A minibinder interface on General stress protein 69

The binder covers a surface of General stress protein 69 made largely of loops and helices. A polar centre offers charged side chains and backbone groups for hydrogen bonding, and phenylalanine-bearing patches offer nonpolar packing.

Target sequence: MKYRKFGSLDYQASILGFGCMRLPVLNGDPGKINEPEAISLIRYAIDNGVNYIDTAYPYHQGQSEVLVGKALQNGYREKVKLATKLPLFRCQSREDFDLILNEQLKKLQTDHIDFYLLHGLNKATWEKAKSFDFADFLKKALADGRIKHVGFSFHDKFPVFQEIVDAYPWTFCQIQYNYMDTEFQAGNKGLKYAAEKGLAVIVMEPLKGGKLVKNPPSSILNIWDKAEVKRSPAEWALRWVWNHPEVTILLSGMSTKEQVDENLRLAGNSEADSLTDKEHKLIDEVRKQYLSLNKVDCTACGYCQPCPSGVNIPNNFALYNDAHIYDDFSSSRFAYNTFFTPESKASACIECGACEEACPQQLPIREHLKEVQKAFEPNPS

Starting minibinder, 65 residues: KTEMQEIHERFLALFQTFSRDEQLQIMEMFAVLAREEFPDIDDEYVTAEQAYKVFKKLLKQIVGG

Structure prediction before any mutation:
Amino acid sequence: MKYRKFGSLDYQASILGFGCMRLPVLNGDPGKINEPEAISLIRYAIDNGVNYIDTAYPYHQGQSEVLVGKALQNGYREKVKLATKLPLFRCQSREDFDLILNEQLKKLQTDHIDFYLLHGLNKATWEKAKSFDFADFLKKALADGRIKHVGFSFHDKFPVFQEIVDAYPWTFCQIQYNYMDTEFQAGNKGLKYAAEKGLAVIVMEPLKGGKLVKNPPSSILNIWDKAEVKRSPAEWALRWVWNHPEVTILLSGMSTKEQVDENLRLAGNSEADSLTDKEHKLIDEVRKQYLSLNKVDCTACGYCQPCPSGVNIPNNFALYNDAHIYDDFSSSRFAYNTFFTPESKASACIECGACEEACPQQLPIREHLKEVQKAFEPNPS
Amino acid sequence: KTEMQEIHERFLALFQTFSRDEQLQIMEMFAVLAREEFPDIDDEYVTAEQAYKVFKKLLKQIVGG
């Protein structure tokens, strides 16, 4: 196991953290954790040098925190730093912050949380946190010892990230980061800005929800096959993240002993600034190849909005491109049919052509919407 | 705005506050509840009305009301 200094703290963090949201479950039900197996995995990781355990209020329908509390009994709590998150989406008043924190302490069977995060900050949830005077809550919870250090997890654009970092003396932050998302959300700019401000940086989504490793297209595998040192797609993704000295911890949701063993092996030999110039160029080639798999060159600029019929043209194309880039039509089709209202779907298009007149790239939007409909919508029954 | 449209919008706003891995688990929770509510549901072609009914349950579980 390799270790890195956690921001300004005397904590030498394991570069691998255990993310407790992919615990083994019974019958595919995320609300029904296989407790003996999950406890065994967590303890195995700790026994092999993992010292950062991450959970959150909603994980496994609230059962993740309960399971982690059980797993950390019998002397394990003292071996790790425990992180969980304030569910702002569940708060309707300032008082809910204390009620929820106290509930979490009971579920986790501990008198304190080492690293407490504001969960899922974007512009809207940041304004909500401010409206409930999050700073007063954090001051009180720090003073009474229920929490030791404070941070946030983040899901918005860089200007919002910079605003949040500047507004409070955070110890750390948690960002989405992988070789495909260098310009997405916090991105490269956010990583460098947080490190410059002295924050420890925790990375989530190093595999982009598994998309970088699940069924890679043959064109991607052919690029990886050019490498002088052969590595799996997963190893390339994890090493790319750990290659950044600004990254303190990489979080992984591990469901099997095989996944834990592989991640422990990689965490034992992944050094910052260890990728060669050729390896950087290879990863850049893979990134470019993934981007070339876009079916529609939409930038989501929004000039086509509002559509007279209500079609959410940028979101239709984003799901369509993802299906092709990652060869995963089932996931995109599910998201399309579940999250889009009938008016937002491609089938609501009346072929008026207003969107094509407004598009600065002159995309054949009506033609592409027909392709989206064919890919994602069922035949009439 | 109909209640169905409001529930879809509220759920989407909540969903976007989560990471992709968190979103995947919420989608798994959706699938479990959807099969309980609609035993013959097509997992790939959920109707807006089916989605609305499951979103109401999910919102209660995640938000607490």

The binder's second helix meets the polar centre around target Met21, Arg22, Tyr59 and Glu205. Its first and third helices reach target Phe89 and Phe339, and the loop before the third helix lies against target Arg333. All structures here are model-generated, and every effect on binding is predicted from them rather than measured. Each candidate is compared with the parent sequence, meaning the best design up to that point.

Candidate 1. Provided Phe15Met+Ala48Tyr is present, the binder's hold on the target is predicted to tighten greatly. In the third helix, Ala48 reaches only target Pro342, whereas the tyrosine covers Thr341 as well. Met15, in the first helix, keeps the packing on target Phe339, and binder Asp21 gains a salt bridge to target Arg22. A broader ring at 48 and a more flexible chain at 15 may both improve the fit. Both edits are carried forward.

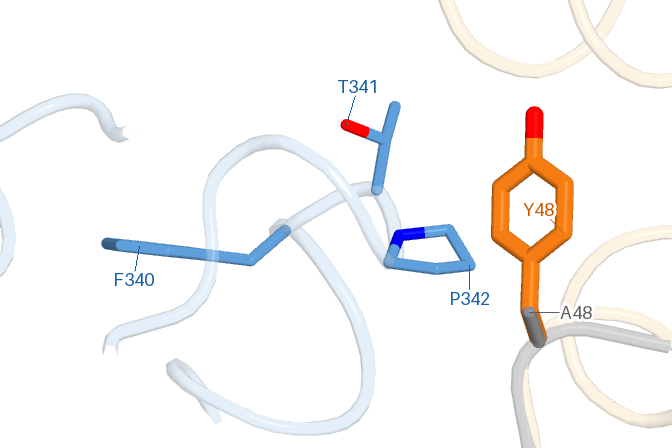
Ala48Tyr beside target Phe340, Thr341 and Pro342, with the old side chain gray, the new one orange and target residues blue. Only one of the repeated predictions is pictured each time, with dashes for its possible hydrogen bonds; the text counts only contacts that most of the models share.

Candidate 2. When Thr17Val+Tyr48Asp is applied, predicted binding stays about the same. Val17, in the first helix, keeps the contact with target Gly120 and adds Phe89. Asp48 stays on target Pro342 but exchanges Thr341 packing for a salt bridge to Lys345. The gains and the loss may offset each other, and neither edit is kept.

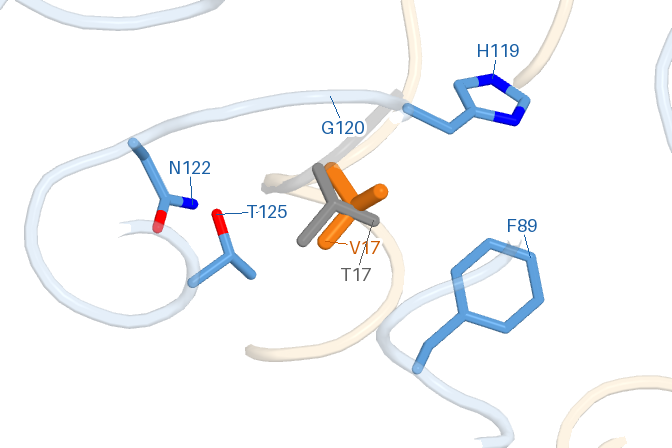
Thr17Val near target Phe89, His119 and Gly120.

Candidate 3. Leu12Glu+Gln25Ile sharply weakens predicted affinity for the target. Leu12, in the first helix, packs on target Phe339, while glutamate finds no lasting partner. In the second helix, Ile25 trades glutamine's hydrogen bonds to the backbone of target Met21 and His60 for packing on Met21 and Arg22, and binder Asp21 loses its bonds to that arginine. A charge beside an aromatic patch is a plausible cost, though the branched isoleucine may also fit poorly. The parent sequence stands.

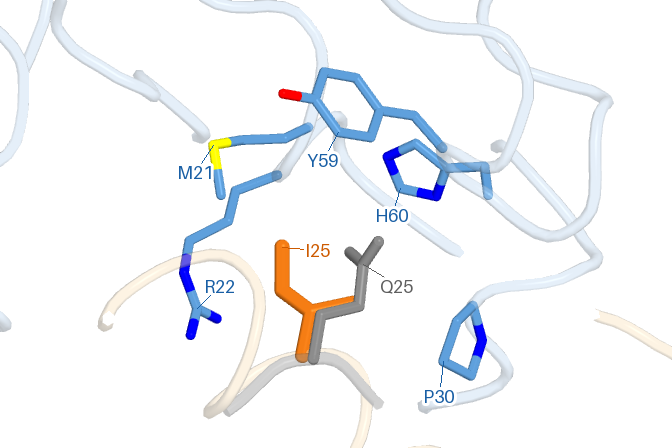
Gln25Ile among target Met21, Arg22, Pro30 and His60.

Candidate 4. The Met15Leu+Val46Ser variant is modelled as a far weaker binder than the parent sequence. Leu15 still rests on target Phe339. In the loop, Val46 packs on target Thr338, but serine only grazes Asn337. Binder Phe18 and Tyr48 also lose contact with target Pro58 and Thr341, respectively, which suggests that one or both edits disturb how the binder sits. Neither is retained.

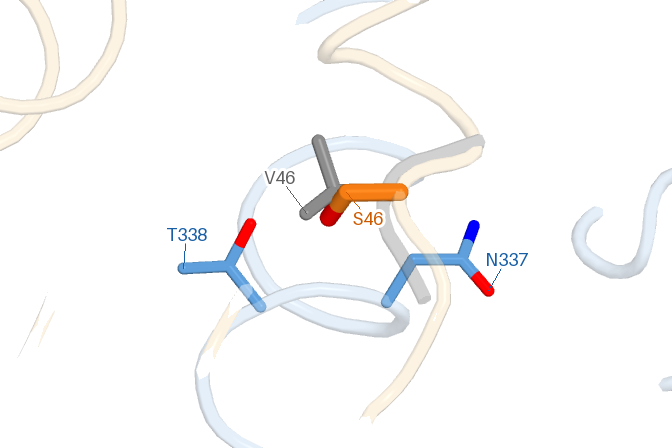
Val46Ser beside target Asn337 and Thr338.

Candidate 5. The Phe18Asp+Glu22Asn variant is expected to bind far less tightly than the parent sequence. In the parent, loop residue Phe18 lies against target Pro58, Phe89 and His119, while Glu22 in the second helix hydrogen-bonds to target Tyr59 and His119. The variant cannot be placed reliably, so its contacts are unknown. Aspartate is probably a poor substitute for the ring, and asparagine may be too short for those bonds. The pair is dropped.

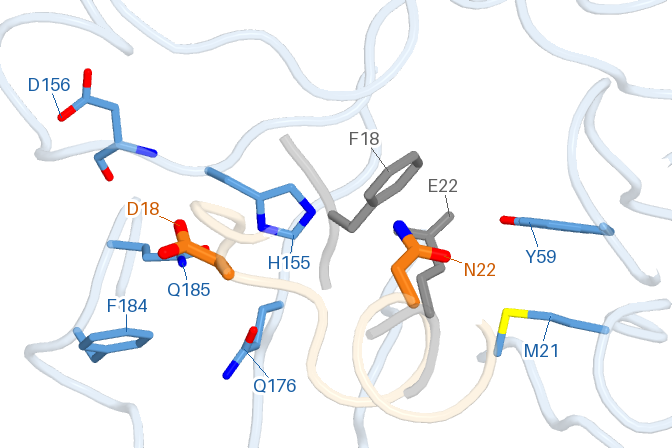
Phe18Asp+Glu22Asn laid onto the parent's pose, with target Met21, Tyr59 and His155.

Candidate 6. Variant Glu22Met+Glu28Asp is computed to be affinity-lowering. Met22 packs against target Pro58 and Tyr59 but lacks glutamate's hydrogen bonds to Tyr59 and His119. Further along the second helix, Asp28 still touches target Pro30 but loses the salt bridge to Arg22, presumably because it is one carbon shorter. Either polar loss could explain the result, and the parent sequence is unchanged.

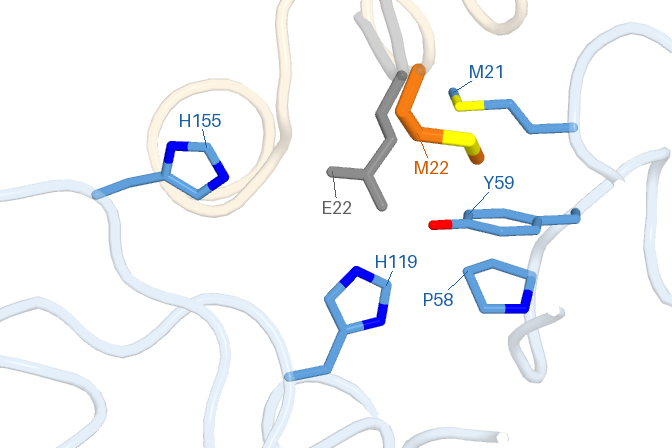
Glu22Met near target Pro58, Tyr59 and His119.

Candidate 7. With Asp21Ile+Phe30Leu present, the binder's hold is predicted to loosen greatly. Both positions lie in the second helix. Asp21 pairs with target Arg22 and makes backbone hydrogen bonds with Arg22 and Glu205, while Phe30 covers target Phe334 and Thr338. No dependable pose emerges for the variant, so blaming the missing charge or the missing ring is only an inference. Both edits are set aside.

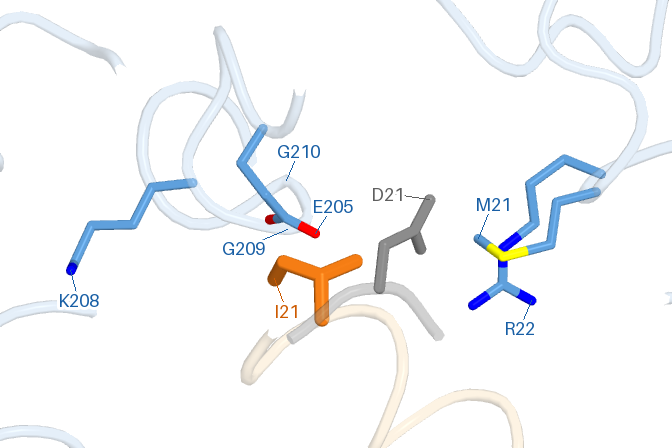
Asp21Ile laid onto the parent's pose, with target Met21, Arg22 and Glu205.

Candidate 8. When Phe55Leu+Gly65Gln is applied, binding is expected to strengthen. The terminal Gly65 has no stable contact, whereas glutamine packs against target Gln92 and hydrogen-bonds to it. In the third helix, Leu55 only brushes target Thr338, where phenylalanine packs. The new terminal contact seems the likelier benefit, although the edits are not tested separately. Both enter the parent sequence.

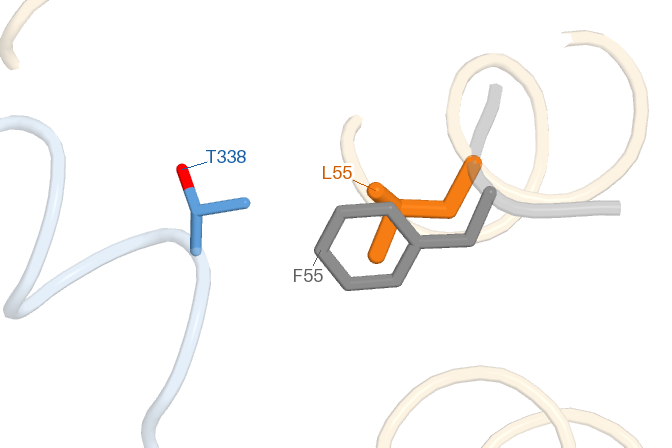
Phe55Leu beside target Thr338.

Candidate 9. Leu24Ala+Ile62Leu leaves predicted affinity about as it is. In the second helix, Ala24 gives up packing on target Gly209 and just reaches Arg22. Near the end of the third helix, Leu62 loses target Phe89 but keeps the backbone hydrogen bond with Arg90. The lost packing appears dispensable here, but neither edit is adopted.

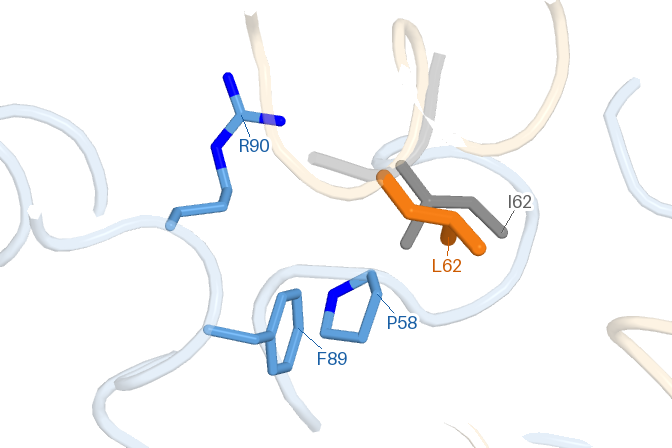
Ile62Leu near target Pro58, Phe89 and Arg90.

Candidate 10. The Asp43Leu+Leu55Lys variant is modelled as a stronger binder than the parent sequence. Loop residue Asp43 has no steady partner, while leucine packs on target Phe334, a natural match for a nonpolar side chain. Lys55 turns a marginal contact into a hydrogen bond to the backbone of target Thr338. Binder His8 also gains packing on target Phe339 and Phe340 and a hydrogen bond to the Phe339 backbone. Fuller coverage of this patch probably explains the gain, and both edits are carried forward.

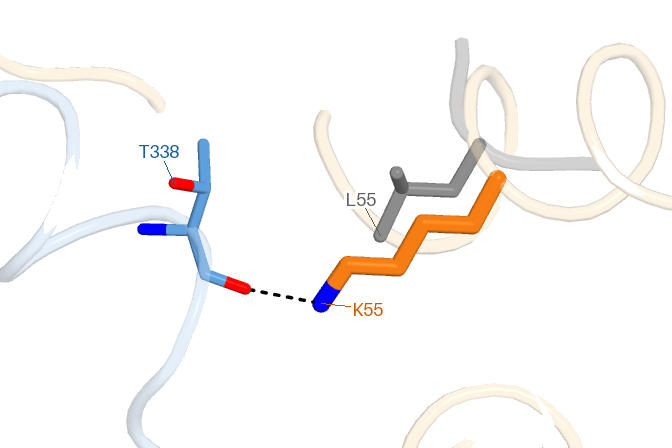
Leu55Lys beside target Thr338.

Candidate 11. The Glu28Asp+Glu44Leu variant is expected to bind less tightly than the parent sequence. Asp28 again loses the salt bridge to target Arg22. In the loop, Leu44 keeps the backbone hydrogen bond with target Asn337 but forfeits the salt bridge to Arg333 and the hydrogen bond to Ser330. Both arginines seem to favor an acid within reach, though the separate costs are unresolved. The parent sequence stays.

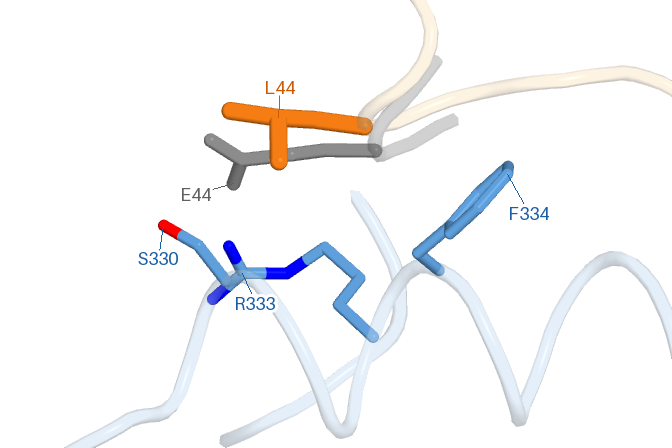
Glu44Leu near target Ser330, Arg333 and Phe334.

Candidate 12. Variant Thr17Val+Met29Glu is computed to be roughly affinity-preserving. Val17 again adds target Phe89 to its Gly120 contact. In the second helix, Glu29 keeps methionine's packing on target Gln61 and adds Pro30, but its charge finds no partner. The extra packing brings no evident benefit, and the edits are not kept.

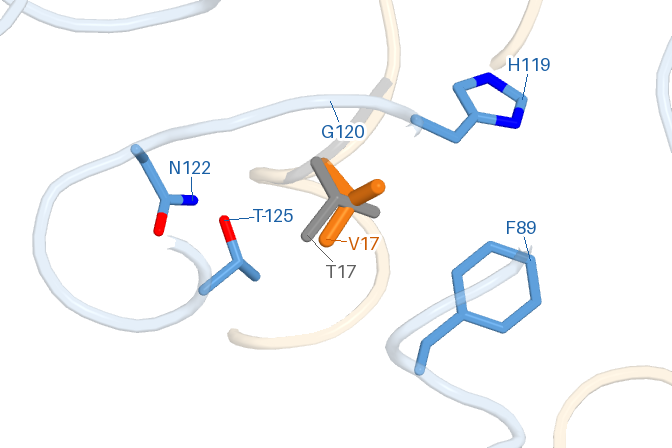
Thr17Val with target Phe89, Gly120 and Asn122.

Candidate 13. Provided Leu14Arg+Ile62Val is present, the binder's hold is predicted to loosen. Arg14, in the first helix, and Val62 both preserve packing on target Phe89, but binder positions 61 and 62 lose their backbone hydrogen bonds with target Arg90. Candidate 9 keeps those bonds without a predicted loss, which suggests they matter, although a charge against target Phe89 could also be costly. Neither edit goes forward.

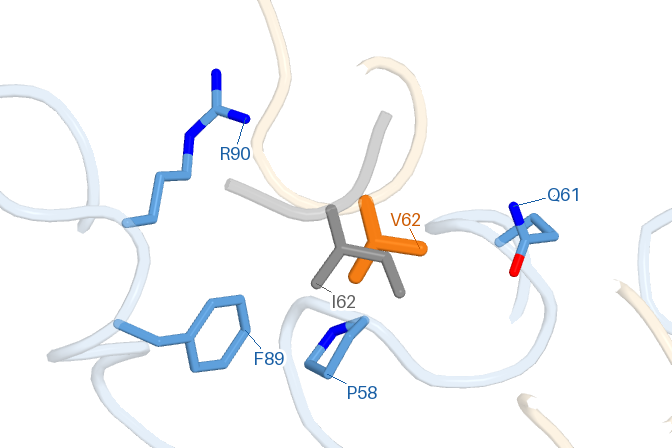
Ile62Val near target Pro58, Phe89 and Arg90.

Candidate 14. When Thr17Val+Gln25Arg is applied, binding is expected to persist about unchanged. Val17 once more adds target Phe89. Arg25 packs on target Met21 and Arg22, close to the latter's like charge, and gives up glutamine's hydrogen bonds to the target backbone. Binder Glu28 also loses its salt bridge to target Arg22. The contacts do not explain why these losses are tolerated. The parent sequence is retained.

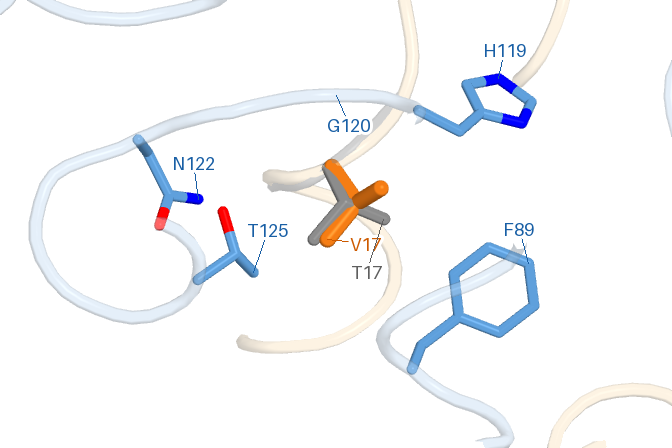
Thr17Val beside target Phe89, Gly120 and Thr125.

The best design overall is candidate 10, which is predicted to bind far better than the start. It carries Phe15Met+Asp43Leu+Ala48Tyr+Phe55Lys+Gly65Gln, with position 55 changed by way of leucine.

Final sequence: KTEMQEIHERFLALMQTFSRDEQLQIMEMFAVLAREEFPDIDLEYVTYEQAYKVKKKLLKQIVGQ

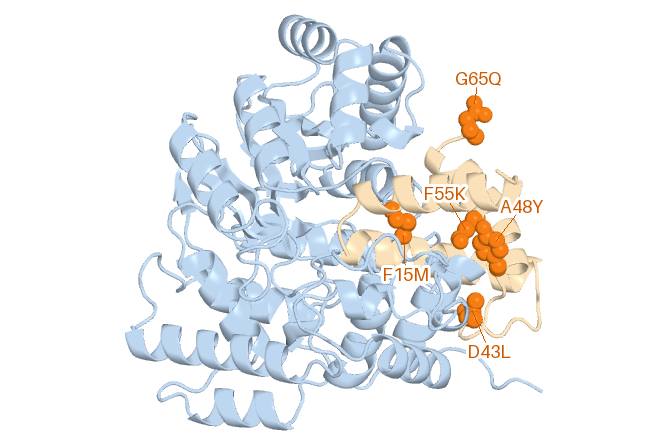
The final complex, with the target pale blue, the binder pale orange and side chains that differ from the start as orange spheres.

Because the edits come in pairs, preferences at single positions remain inferences. Along the target stretch from Phe334 to Pro342, the predictions favor nonpolar or aromatic binder residues: Leu12, Met15, Phe30, Leu43, Val46 and Tyr48, with Lys55 as a long hydrogen-bond donor. Around target Phe89, Arg90 and Gln92, they favor binder Leu14 and Phe18, intact backbone bonds at 61 and 62, and a terminal glutamine.

At the polar sites, the predictions favor acids with the reach to meet their partners: binder Asp21 and Glu28 for target Arg22, Glu22 for target Tyr59 and His119, and Glu44 for target Arg333. Binder positions 17, 24 and 29 appear tolerant of the edits tried. The predictions weigh against putting charge at binder positions 12, 14 or 18, shortening or neutralizing the paired acids, and combining Leu15 with Ser46.